# Reading a Minibinder Against a Bacillota Transcriptional Regulator, One Step at a Time

The target is a transcriptional regulator from Bacillota; the sequence shown may be one domain of it.

Target sequence: MITINNQNFTSIVESLFALFPLFKKKLIKPKAKQDIDLSPSHFKILFLINDLGKIPISEIAKNLHIAKSNMTPLIQKLIDKGYIERIRDKNDRRYINIALTKAGQEFIEEHKKIIANDLKKRLTVLSQEDLEQLSVSLNNVKRIISKLD

Starting minibinder: DDDDDDDEDRRLRRLLNRLFRQFMRQGRIYFRALDRLNPGSRQTEHLRDAFYRIAREFERADDDDNSRKFDLAMRLMFILFSLEDNLQWELAN

Co-folded model of the target and the binder:
């Protein structure tokens, strides 16, 4: 058994920079879109609100690297689709919060199912042995990374 | 013992600098393509400003500050992901 110490750090960093693009290209990114009017920025906004809940517009722009000048039309499109709504912040009237509507929640859940089904199809090209090893490897990464503060 | 740490720092520095050069080349490719497919895009300009601001921070960082260079390289990579998403959208629509 090889003792892991500072000598492995560069290899871990190299693997991280290789692994993130590989996951994005091979495992995570669906190609087909069901709603022809929504851009990648619209989807990123919807998923961010789904993850964080009610959130100010300024925080959305900051988190997603979206130009503030682009935020108004992006938000308005999603409001027009019925997926999000503006909520006035009772504690700070300078901020307009954005939250998902019920239709927005349903849209996100349907989109997640499409992503999951697409991932399932992509994985079927792998052998049973590779799928088992992938599962073991991912569980090991999760277990080890979970030890970090 | 100290030699092992110095060698590791040197290898990490070389890796991070190599990744930086790779990311700069890829960024130029994406920006050129996006400028052709969606001229005058404010989102492309916003990402360009952020990308090159981070690149300048990387170039100005101390050569031995691997922690900061790692953070900056990660941020460049995620901007490249956004550029790739936008490019694929433009190509599909």
């Amino acid at each position: 058994m090889i003792t892991i110490n500072n000598q492995n750090f560069t290899s871990i960093v190299e693997s991280l920079f290789a692994l993130f693009p590989l996951f994005k290209k091979k495992l995570i990114k669906p190609k087909a879109k069901q709603d022809i009017d929504l851009s990648p920025s619209h989807f990123k906004i919807l998923f961010l609100i789904n993850d964080l809940g009610k959130i100010p517009i300024s925080e959305i722009a900051k988190n997603l690297h979206i130009a503030k000048s682009n935020m108004t039309p992006l938000i308005q499109k999603l409001i027009d689709k019925g997926y999000i709504e503006r909520i006035r912040d009772k504690n700070d009237r300078r901020y307009i919060n954005i939250a998902l509507t019920k239709a927005g929640q349903e849209f996100i859940e349907e989109h997640k199912k499409i992503i999951a089904n697409d991932l399932k199809k992509r994985l079927t090209v792998l052998s049973q042995e590779d799928l088992e090893q992938l599962s073991v490897s991912l569980n090991n990464v999760k277990r080890i990374i979970s030890k970090l503060d | 013992d100290d030699d092992d740490d110095d060698d590791e720092d040197r290898r990490l520095r070389r890796l991070l600098n190599r990744l930086f050069r790779q990311f700069m080349r890829q960024g130029r490719i994406y920006f050129r393509a996006l400028d052709r497919l969606n001229p005058g895009s404010r989102q492309t300009e916003h990402l360009r400003d952020a990308f090159y601001r981070i690149a300048r921070e990387f170039e100005r960082a101390d050569d031995d500050d691997n922690s900061r260079k790692f953070d900056l390289a990660m941020r460049l990579m995620f901007i490249l992901f956004s550029l790739e998403d936008n490019l694929q959208w433009e190509l599909a629509n």

Every structure here is a computed model, and every effect comes from comparing predictions for the designs, not from a measurement.

## 1. Glu8, Phe23 and Arg42

Q: On binder helix 1, Glu8 rests on the target's Asn6 and Gln7, and its side chain hydrogen-bonds to Thr10 and to the backbone of Phe9 and Thr10. Phe23, further along, covers the target's Phe17. Arg42, on helix 2, only grazes Ala67, Ser69 and Asn70. What is your best estimate: does Glu8Gln + Phe23Trp + Arg42Gln strengthen, weaken or preserve binding?

A: It weakens binding, by this estimate, and the running best stays as the start. Gln8 keeps just a light touch on Thr10, while Trp23 still covers Phe17. The likeliest loss is at position 8, where the neutral side chain gives up Glu8's hydrogen bonds, though the three mutations are not separated.

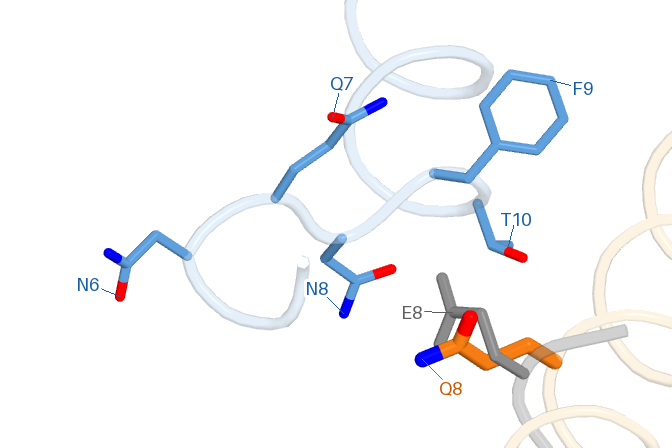
Close-up of Glu8Gln, with the old side chain gray, the new one orange and the target's Asn6, Gln7, Asn8, Phe9 and Thr10 blue. Dashes in these pictures mark polar contacts in a single prediction; the text counts only contacts that most of the models share.

## 2. Leu12, Leu19 and Ala73

Q: Leu12 and Leu19 lie on binder helix 1, the first against the target's Val13 and the second against Phe17. Ala73, on helix 3, also meets Phe17. Would Leu12Phe + Leu19Met + Ala73Ile likely compromise the binder's hold on the target?

A: Yes, the predicted hold is weaker, and the running best is unchanged. Phe12 reaches Phe9 and Thr10 as well as Val13, and Met19 and Ile73 both keep Phe17. Elsewhere, though, binder Phe23 loses Phe17, and Glu84 loses its salt bridge with Lys24. Larger side chains may be disturbing a surface that already fits, so more local contact need not help.

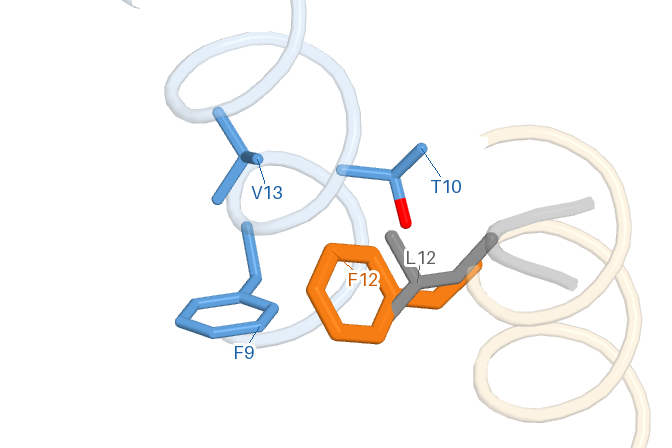
Close-up of Leu12Phe beside the target's Phe9, Thr10 and Val13.

## 3. Arg18, Phe23 and Asp85

Q: Arg18 sits on binder helix 1 at the edge of the target's Glu14, and Phe23 covers Phe17. On helix 3, Asp85 forms salt bridges with Lys24 and Lys44 and leans on Pro40. Could Arg18Asn + Phe23Val + Asp85Val boost binding to the target?

A: No, binding is predicted to fall, and by a large margin. The running best stays. The model cannot place the new side chains reliably, so there are no new contacts to interpret. One plausible factor is that valine has no charge with which to answer the two lysines, but the mutations come together and none can be singled out.

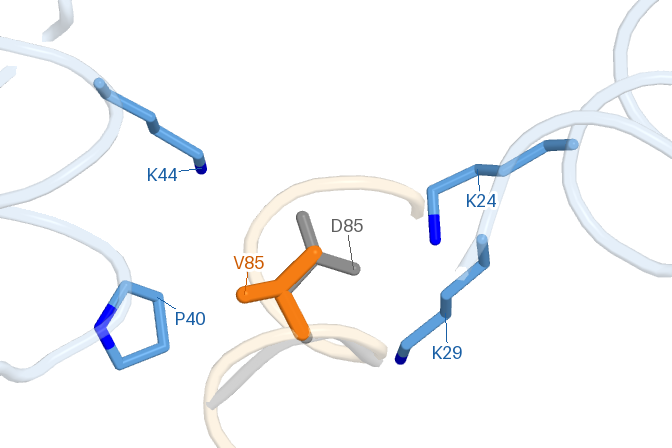
Close-up of Asp85Val laid onto the earlier design's pose, near the target's Lys24, Lys29, Pro40 and Lys44.

## 4. Asp85, Asn86 and Gln88

Q: All three positions lie near the end of binder helix 3. Asp85 pairs with the target's Lys24 and Lys44 and touches Pro40, Asn86 brushes Pro40, and Gln88 brushes Lys31. Thinking about Asp85Tyr + Asn86Phe + Gln88Glu for the binder. Worth it?

A: Probably not; binding is predicted to fall, and the running best is kept. Tyr85 settles on Pro30 and Pro40, Phe86 on Pro40, and Glu88 on Pro30. The mutations gain contact with prolines but lose both of Asp85's salt bridges, which may be the poorer bargain beside so many lysines.

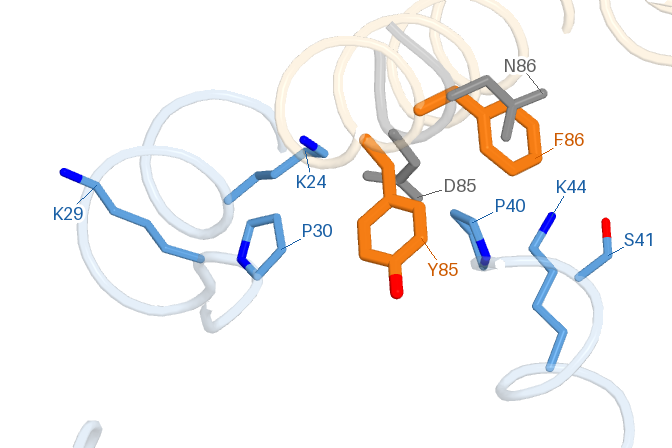
Close-up of Asp85Tyr and Asn86Phe near the target's Lys24, Lys29, Pro30, Pro40, Ser41 and Lys44.

## 5. Glu8, Leu19 and Asp85

Q: Glu8 holds the target's Phe9 and Thr10 through hydrogen bonds, Leu19 covers Phe17, and Asp85 bridges Lys24 and Lys44. Would Glu8Asp + Leu19Asp + Asp85Glu disrupt binding to the target?

A: Yes, binding is predicted to be disrupted, and the running best does not move. Asp8 still touches Gln7, but its only hydrogen bond to Thr10 now comes from its own backbone. Asp19 hardly meets Phe17, and Glu85 keeps Lys44 and Pro40 but not Lys24. A charged side chain facing Phe17 is a likely contributor, as is the shorter acid at position 8.

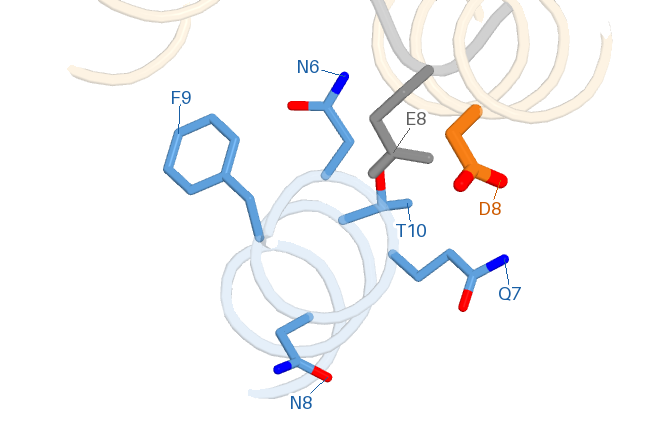
Close-up of Glu8Asp beside the target's Asn6, Gln7, Asn8, Phe9 and Thr10.

## 6. Asp4, Glu8 and Met77

Q: Asp4, at the start of binder helix 1, has no steady contact with the target. Glu8 makes its hydrogen bonds to Phe9 and Thr10. Met77, on helix 3, lies among Phe17, Phe20 and Pro21. What is your best estimate: does Asp4Leu + Glu8Val + Met77Arg strengthen, weaken or preserve binding?

A: It weakens binding greatly, by this estimate, so the running best stays. The new side chains have no dependable modelled position. Valine cannot replace Glu8's side-chain hydrogen bonds, and arginine brings charge to a greasy patch; either could matter, but the step does not say which.

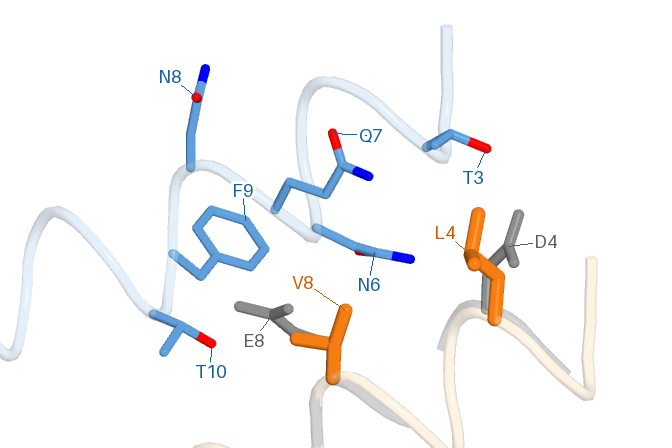
Close-up of Glu8Val and Asp4Leu near the target's Thr3, Asn6, Gln7, Asn8, Phe9 and Thr10.

## 7. Leu12, Phe23 and Gln88

Q: Leu12 touches the target's Val13, Phe23 covers Phe17, and Gln88 skims Lys31. Would Leu12Asp + Phe23Gln + Gln88Asp likely compromise the binder's hold on the target?

A: Yes, likely, in this prediction; the running best remains. Asp12 finds Phe9 and a hydrogen bond to Thr10, but binder Glu8 gives up its own hydrogen bonds to Thr10. Gln23 has little left of Phe17. Asp88 gains a salt bridge with Lys29, which evidently does not rescue the set. Polar side chains in place of two greasy ones are the likely cost.

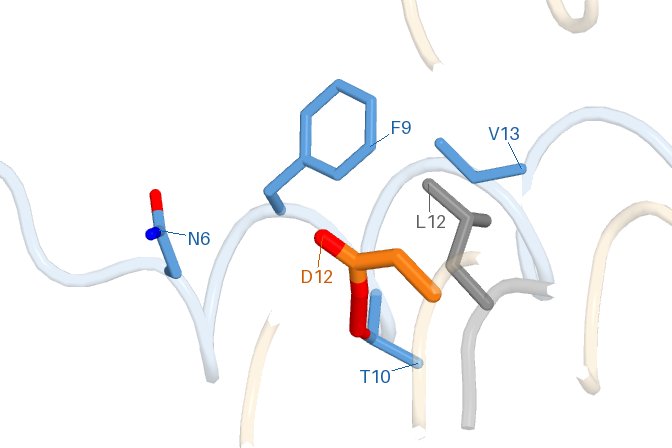
Close-up of Leu12Asp near the target's Asn6, Phe9, Thr10 and Val13.

## 8. Arg42, Gln43 and His46

Q: These positions share binder helix 2. Arg42 grazes the target's Ala67, Ser69 and Asn70; Gln43 hydrogen-bonds through its side chain to the backbone of His65 and Ala67; His46 covers His65, Ile66 and Ala67. Could Arg42Tyr + Gln43Tyr + His46Phe boost binding to the target?

A: No, weaker binding is predicted, and the running best stays. Tyr42 meets Asn70, Tyr43 meets Ile66 and hydrogen-bonds to Lys44, and Phe46 keeps His65 and Ile66 but not Ala67. The added aromatic surface comes without Gln43's two backbone hydrogen bonds, a probable part of the loss.

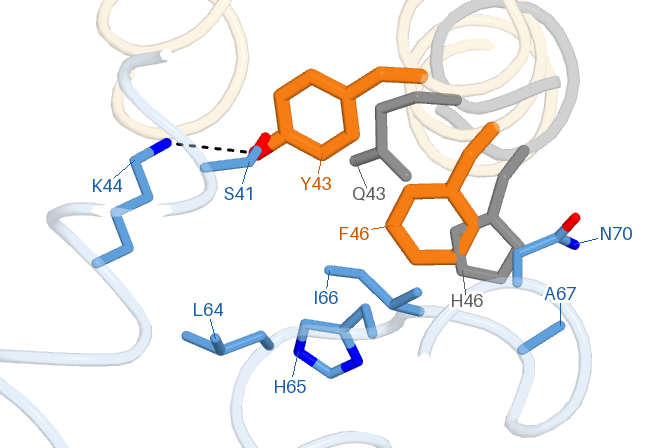
Close-up of His46Phe and Gln43Tyr near the target's Ser41, Lys44, Leu64, His65, Ile66, Ala67 and Asn70.

## 9. Phe23, Gln43 and Asp85

Q: Phe23 covers the target's Phe17, Gln43 holds the backbone of His65 and Ala67, and Asp85 bridges Lys24 and Lys44 while touching Pro40. Thinking about Phe23Tyr + Gln43Lys + Asp85Glu for the binder. Worth it?

A: Probably not; a drop in binding is predicted, and nothing is carried forward. Tyr23 still covers Phe17. Lys43 only skims Ser39, Ser41 and Asn70, and Glu85 keeps Pro40 and Lys44 but lets go of Lys24. The losses at 43 and 85 are the likelier causes, since contact at 23 survives.

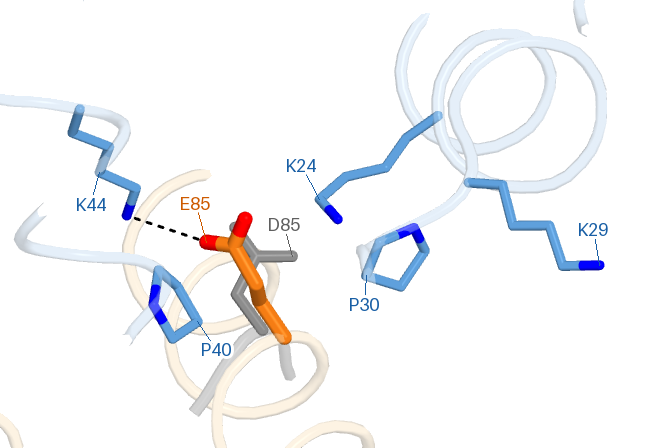
Close-up of Asp85Glu near the target's Lys24, Lys29, Pro30, Pro40 and Lys44.

## 10. Asp4, Leu12 and Phe70

Q: Asp4 has no steady target contact, and Leu12 touches the target's Val13. Phe70, on binder helix 3, lies against Val13 and Phe17. Would Asp4Thr + Leu12Ala + Phe70Tyr disrupt binding to the target?

A: No, predicted binding looks about the same, and the running best is retained. Thr4 comes near Asn6, Ala12 has only a faint contact with Thr10, and Tyr70 keeps Val13 but not Phe17. Binder Arg18 gains a salt bridge with Glu14, which may offset some of the lost contact. Any opposing effects of the three mutations stay hidden.

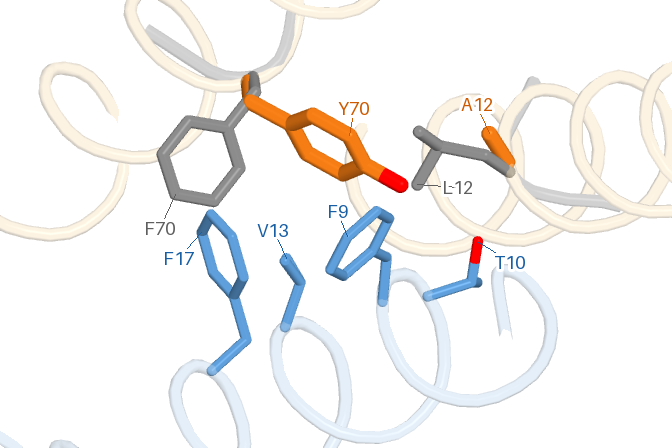
Close-up of Phe70Tyr and Leu12Ala near the target's Phe9, Thr10, Val13 and Phe17.

## 11. Glu8, Arg11 and Leu16

Q: All three lie on binder helix 1. Glu8 hydrogen-bonds to the target's Phe9 and Thr10, Arg11 brushes Gln7 and Thr10, and Leu16 brushes Val13 and Phe17. What is your best estimate: does Glu8Asp + Arg11Glu + Leu16Pro strengthen, weaken or preserve binding?

A: It weakens binding, by this estimate; the running best stays. Asp8 retains Gln7 without the hydrogen bonds, Glu11 sits near the target's Glu14, and Pro16 has no steady contact. Two negative charges close together should repel, and proline inside a helix is a known risk to its shape. Either may contribute.

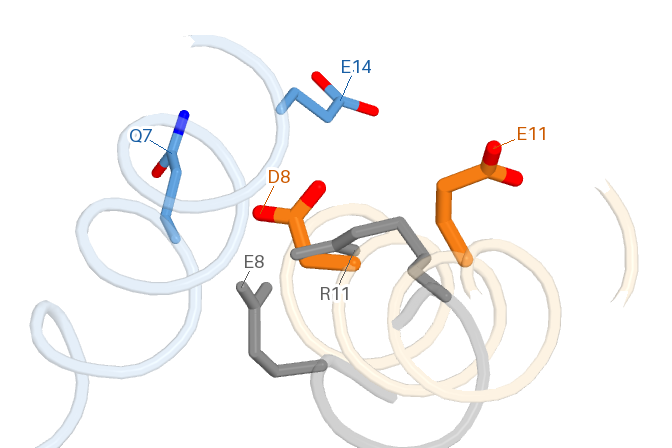
Close-up of Glu8Asp and Arg11Glu with the old binder laid onto the new pose, near the target's Gln7 and Glu14.

## 12. Leu16, Phe23 and Asp85

Q: Leu16 brushes the target's Val13 and Phe17, Phe23 covers Phe17, and Asp85 pairs with Lys24 and Lys44. Would Leu16Pro + Phe23Val + Asp85Glu likely compromise the binder's hold on the target?

A: Yes, and severely, the prediction says; the running best is untouched. No trustworthy placement exists for the new side chains, so contacts cannot explain the fall. Proline within helix 1 is a reasonable suspect, but not an isolated one.

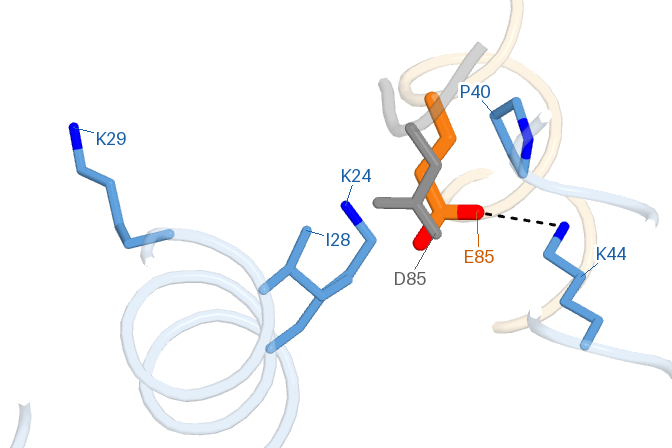
Close-up of Asp85Glu near the target's Lys24, Ile28, Lys29, Pro40 and Lys44.

## 13. Phe70, Ser82 and Asn86

Q: On binder helix 3, Phe70 lies against the target's Val13 and Phe17, Ser82 hydrogen-bonds to Lys44, and Asn86 grazes Pro40. Could Phe70Tyr + Ser82Ile + Asn86Asp boost binding to the target?

A: Yes, a gain in binding is predicted, and all three mutations join the running best. Tyr70 keeps both Val13 and Phe17. Ile82 trades the hydrogen bond for contact with His65, and Asp86 touches nothing steadily. The new greasy contact at 82 may help, but the gain belongs to the set.

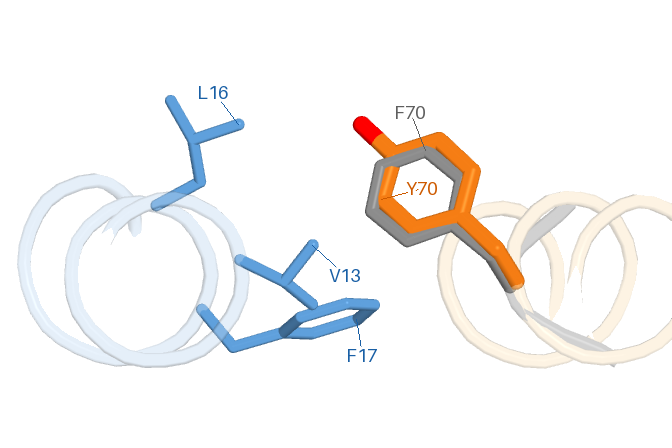
Close-up of Phe70Tyr beside the target's Val13, Leu16 and Phe17.

## 14. Arg42, Ala50 and Gln88

Q: In the running best, Arg42 brushes the target's Ala67 and Ser69, and Ala50, also on binder helix 2, brushes His65. Gln88, on helix 3, has no steady contact. Thinking about Arg42Asp + Ala50Ile + Gln88Asp for the binder. Worth it?

A: Probably, yes. A gain in binding is predicted, and the three mutations are carried forward. Asp42 hydrogen-bonds to Ser69, Ile50 covers His65, and Asp88 forms a salt bridge with Lys29. Each position moves from little contact to a definite one, which plausibly explains the gain without ranking the three.

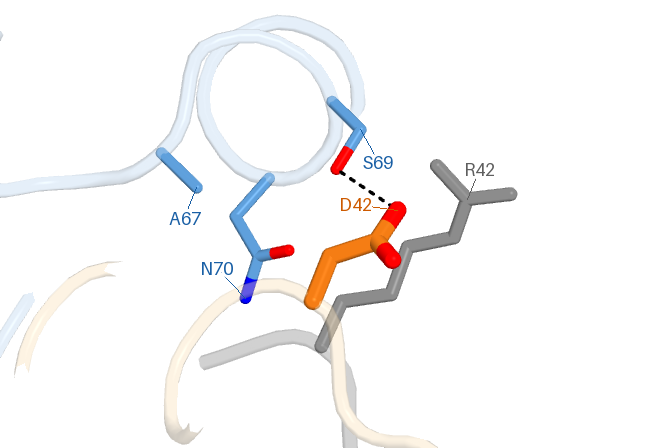
Close-up of Arg42Asp near the target's Ala67, Ser69 and Asn70.

## 15. Asp1, Asp4 and Ala92

Q: Asp1 and Asp4 are at the binder's beginning and Ala92 is near its end; none has steady contact with the target. Would Asp1Tyr + Asp4Ser + Ala92Glu disrupt binding to the target?

A: No, binding looks undisturbed in the prediction, and the running best stays. Tyr1 comes near Asn5, Ser4 remains free, and Glu92 gains a salt bridge with Lys33. That extra charge pair brings no visible benefit, and the contacts do not say why.

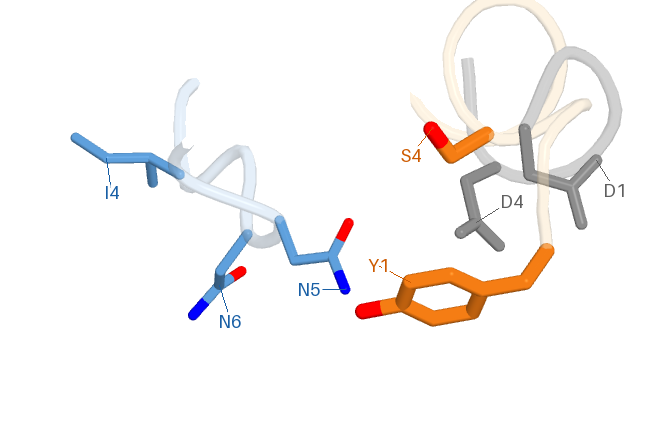
Close-up of Asp4Ser and Asp1Tyr near the target's Ile4, Asn5 and Asn6.

## 16. Asp1, Asp4 and Asp6

Q: These three acids at the binder's beginning make no steady contact with the target. What is your best estimate: does Asp1Ser + Asp4Ala + Asp6Glu strengthen, weaken or preserve binding?

A: It roughly preserves binding, by this estimate, with the running best unchanged. Ser1 and Glu6 stay free, and Ala4 comes near Asn6. Binder Glu8 and Leu12 each lose a backbone hydrogen bond to Thr10, yet the prediction hardly shifts. The mutated positions had little contact to lose.

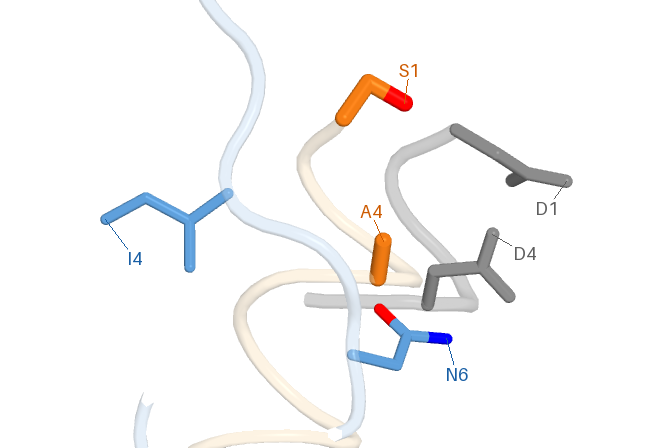
Close-up of Asp4Ala and Asp1Ser near the target's Ile4 and Asn6.

## 17. Leu19, Asp86 and Asp88

Q: Leu19 covers the target's Phe17, Asp86 is free of steady contact, and Asp88 pairs with Lys29. Would Leu19Ile + Asp86Asn + Asp88Glu likely compromise the binder's hold on the target?

A: Unlikely; the predicted hold stays about the same, and the running best is kept. Ile19 still covers Phe17, Asn86 remains free, and Glu88 keeps the Lys29 salt bridge. These are close substitutions in size or charge, which fits the small effect.

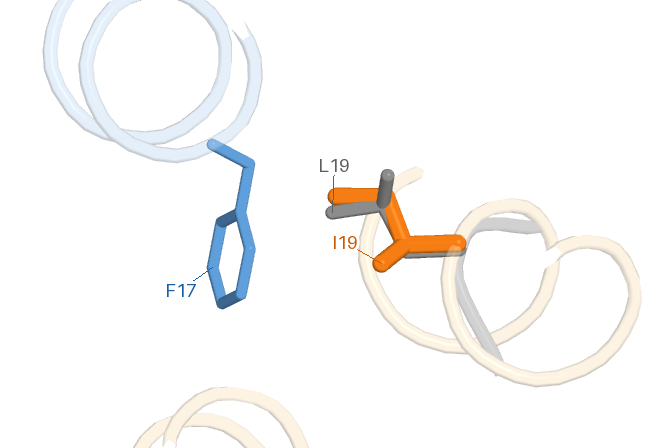
Close-up of Leu19Ile beside the target's Phe17.

## 18. Phe81, Ile82 and Asp85

Q: On binder helix 3, Phe81 lies against the target's Phe20, Pro21 and Lys24, Ile82 covers His65, and Asp85 bridges Lys24 and Lys44 while touching Pro40. Could Phe81Trp + Ile82Thr + Asp85Gly boost binding to the target?

A: No, the prediction is for weaker binding, by a wide margin; the running best stands. Trp81 keeps Phe20 and Lys24, adds Ile28 and a backbone hydrogen bond to Lys24, but leaves Pro21. Thr82 merely nears Lys44, and Gly85 merely nears Lys24. Losing Asp85's charge and Ile82's greasy contact together is a likely cause.

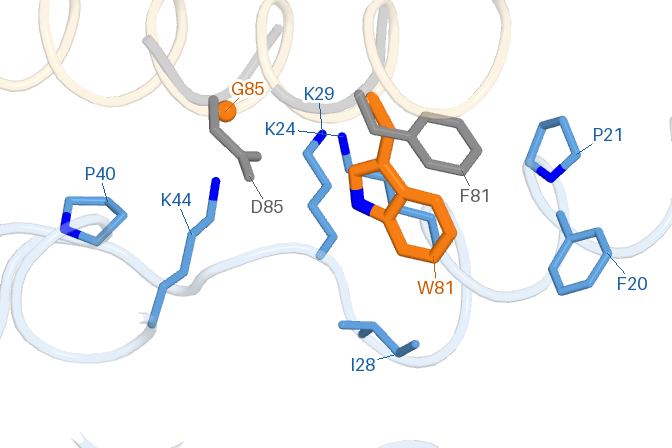
Close-up of Phe81Trp and Asp85Gly near the target's Phe20, Pro21, Lys24, Ile28, Lys29, Pro40 and Lys44.

## What this target wants from a binder

The overall best is the design reached at step 14, predicted to be far better than the start. It carries Arg42Asp, Ala50Ile, Phe70Tyr, Ser82Ile, Asn86Asp and Gln88Asp.

Final design: DDDDDDDEDRRLRRLLNRLFRQFMRQGRIYFRALDRLNPGSDQTEHLRDIFYRIAREFERADDDDNSRKYDLAMRLMFILFILEDDLDWELAN

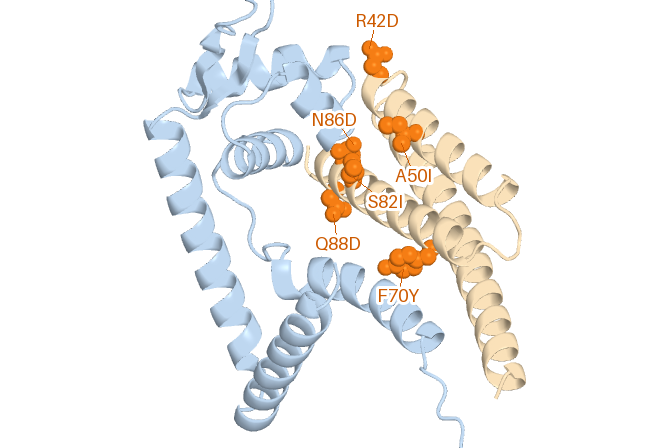
The whole final complex, with the target pale blue, the binder pale orange and the side chains that differ from the start as orange spheres.

The predictions favor a greasy core around the target's Phe17, Phe20 and Pro21, served by binder Leu19, Phe23, Ala73, Met74, Met77 and Phe81. Isoleucine is tolerated at 19, and tyrosine at 70 keeps Val13 in both its trials and Phe17 in the one that gained. At 19, 23 and 77, charged side chains or glutamine appear only in weaker sets. So do some larger or aromatic ones in this core, so extra bulk is no safe route to a gain.

At the edges, the predictions favor matched polar chemistry. Glu8 suits Phe9 and Thr10; glutamine, aspartate and valine there all occur in losing sets. Asp85 suits Lys24 and Lys44, and even glutamate there never appears in a gain. An acid at 88 can reach Lys29, but its company decides the outcome. Gln43 is best kept for its hold on the backbone of His65 and Ala67.

Around His65, isoleucine at 50 and 82 is favored, with aspartate at 42 for Ser69. Leu12 seems more negotiable, since alanine there sits in a set with level predicted binding. The first few residues seem to matter little when changed to small or polar ones.

Best avoided are proline within helix 1, a negative charge near Glu14, and the loss of Asp85's charge. Because mutations were always tried in threes, these remain leanings rather than proofs, and whether any of these designs truly binds is unknown.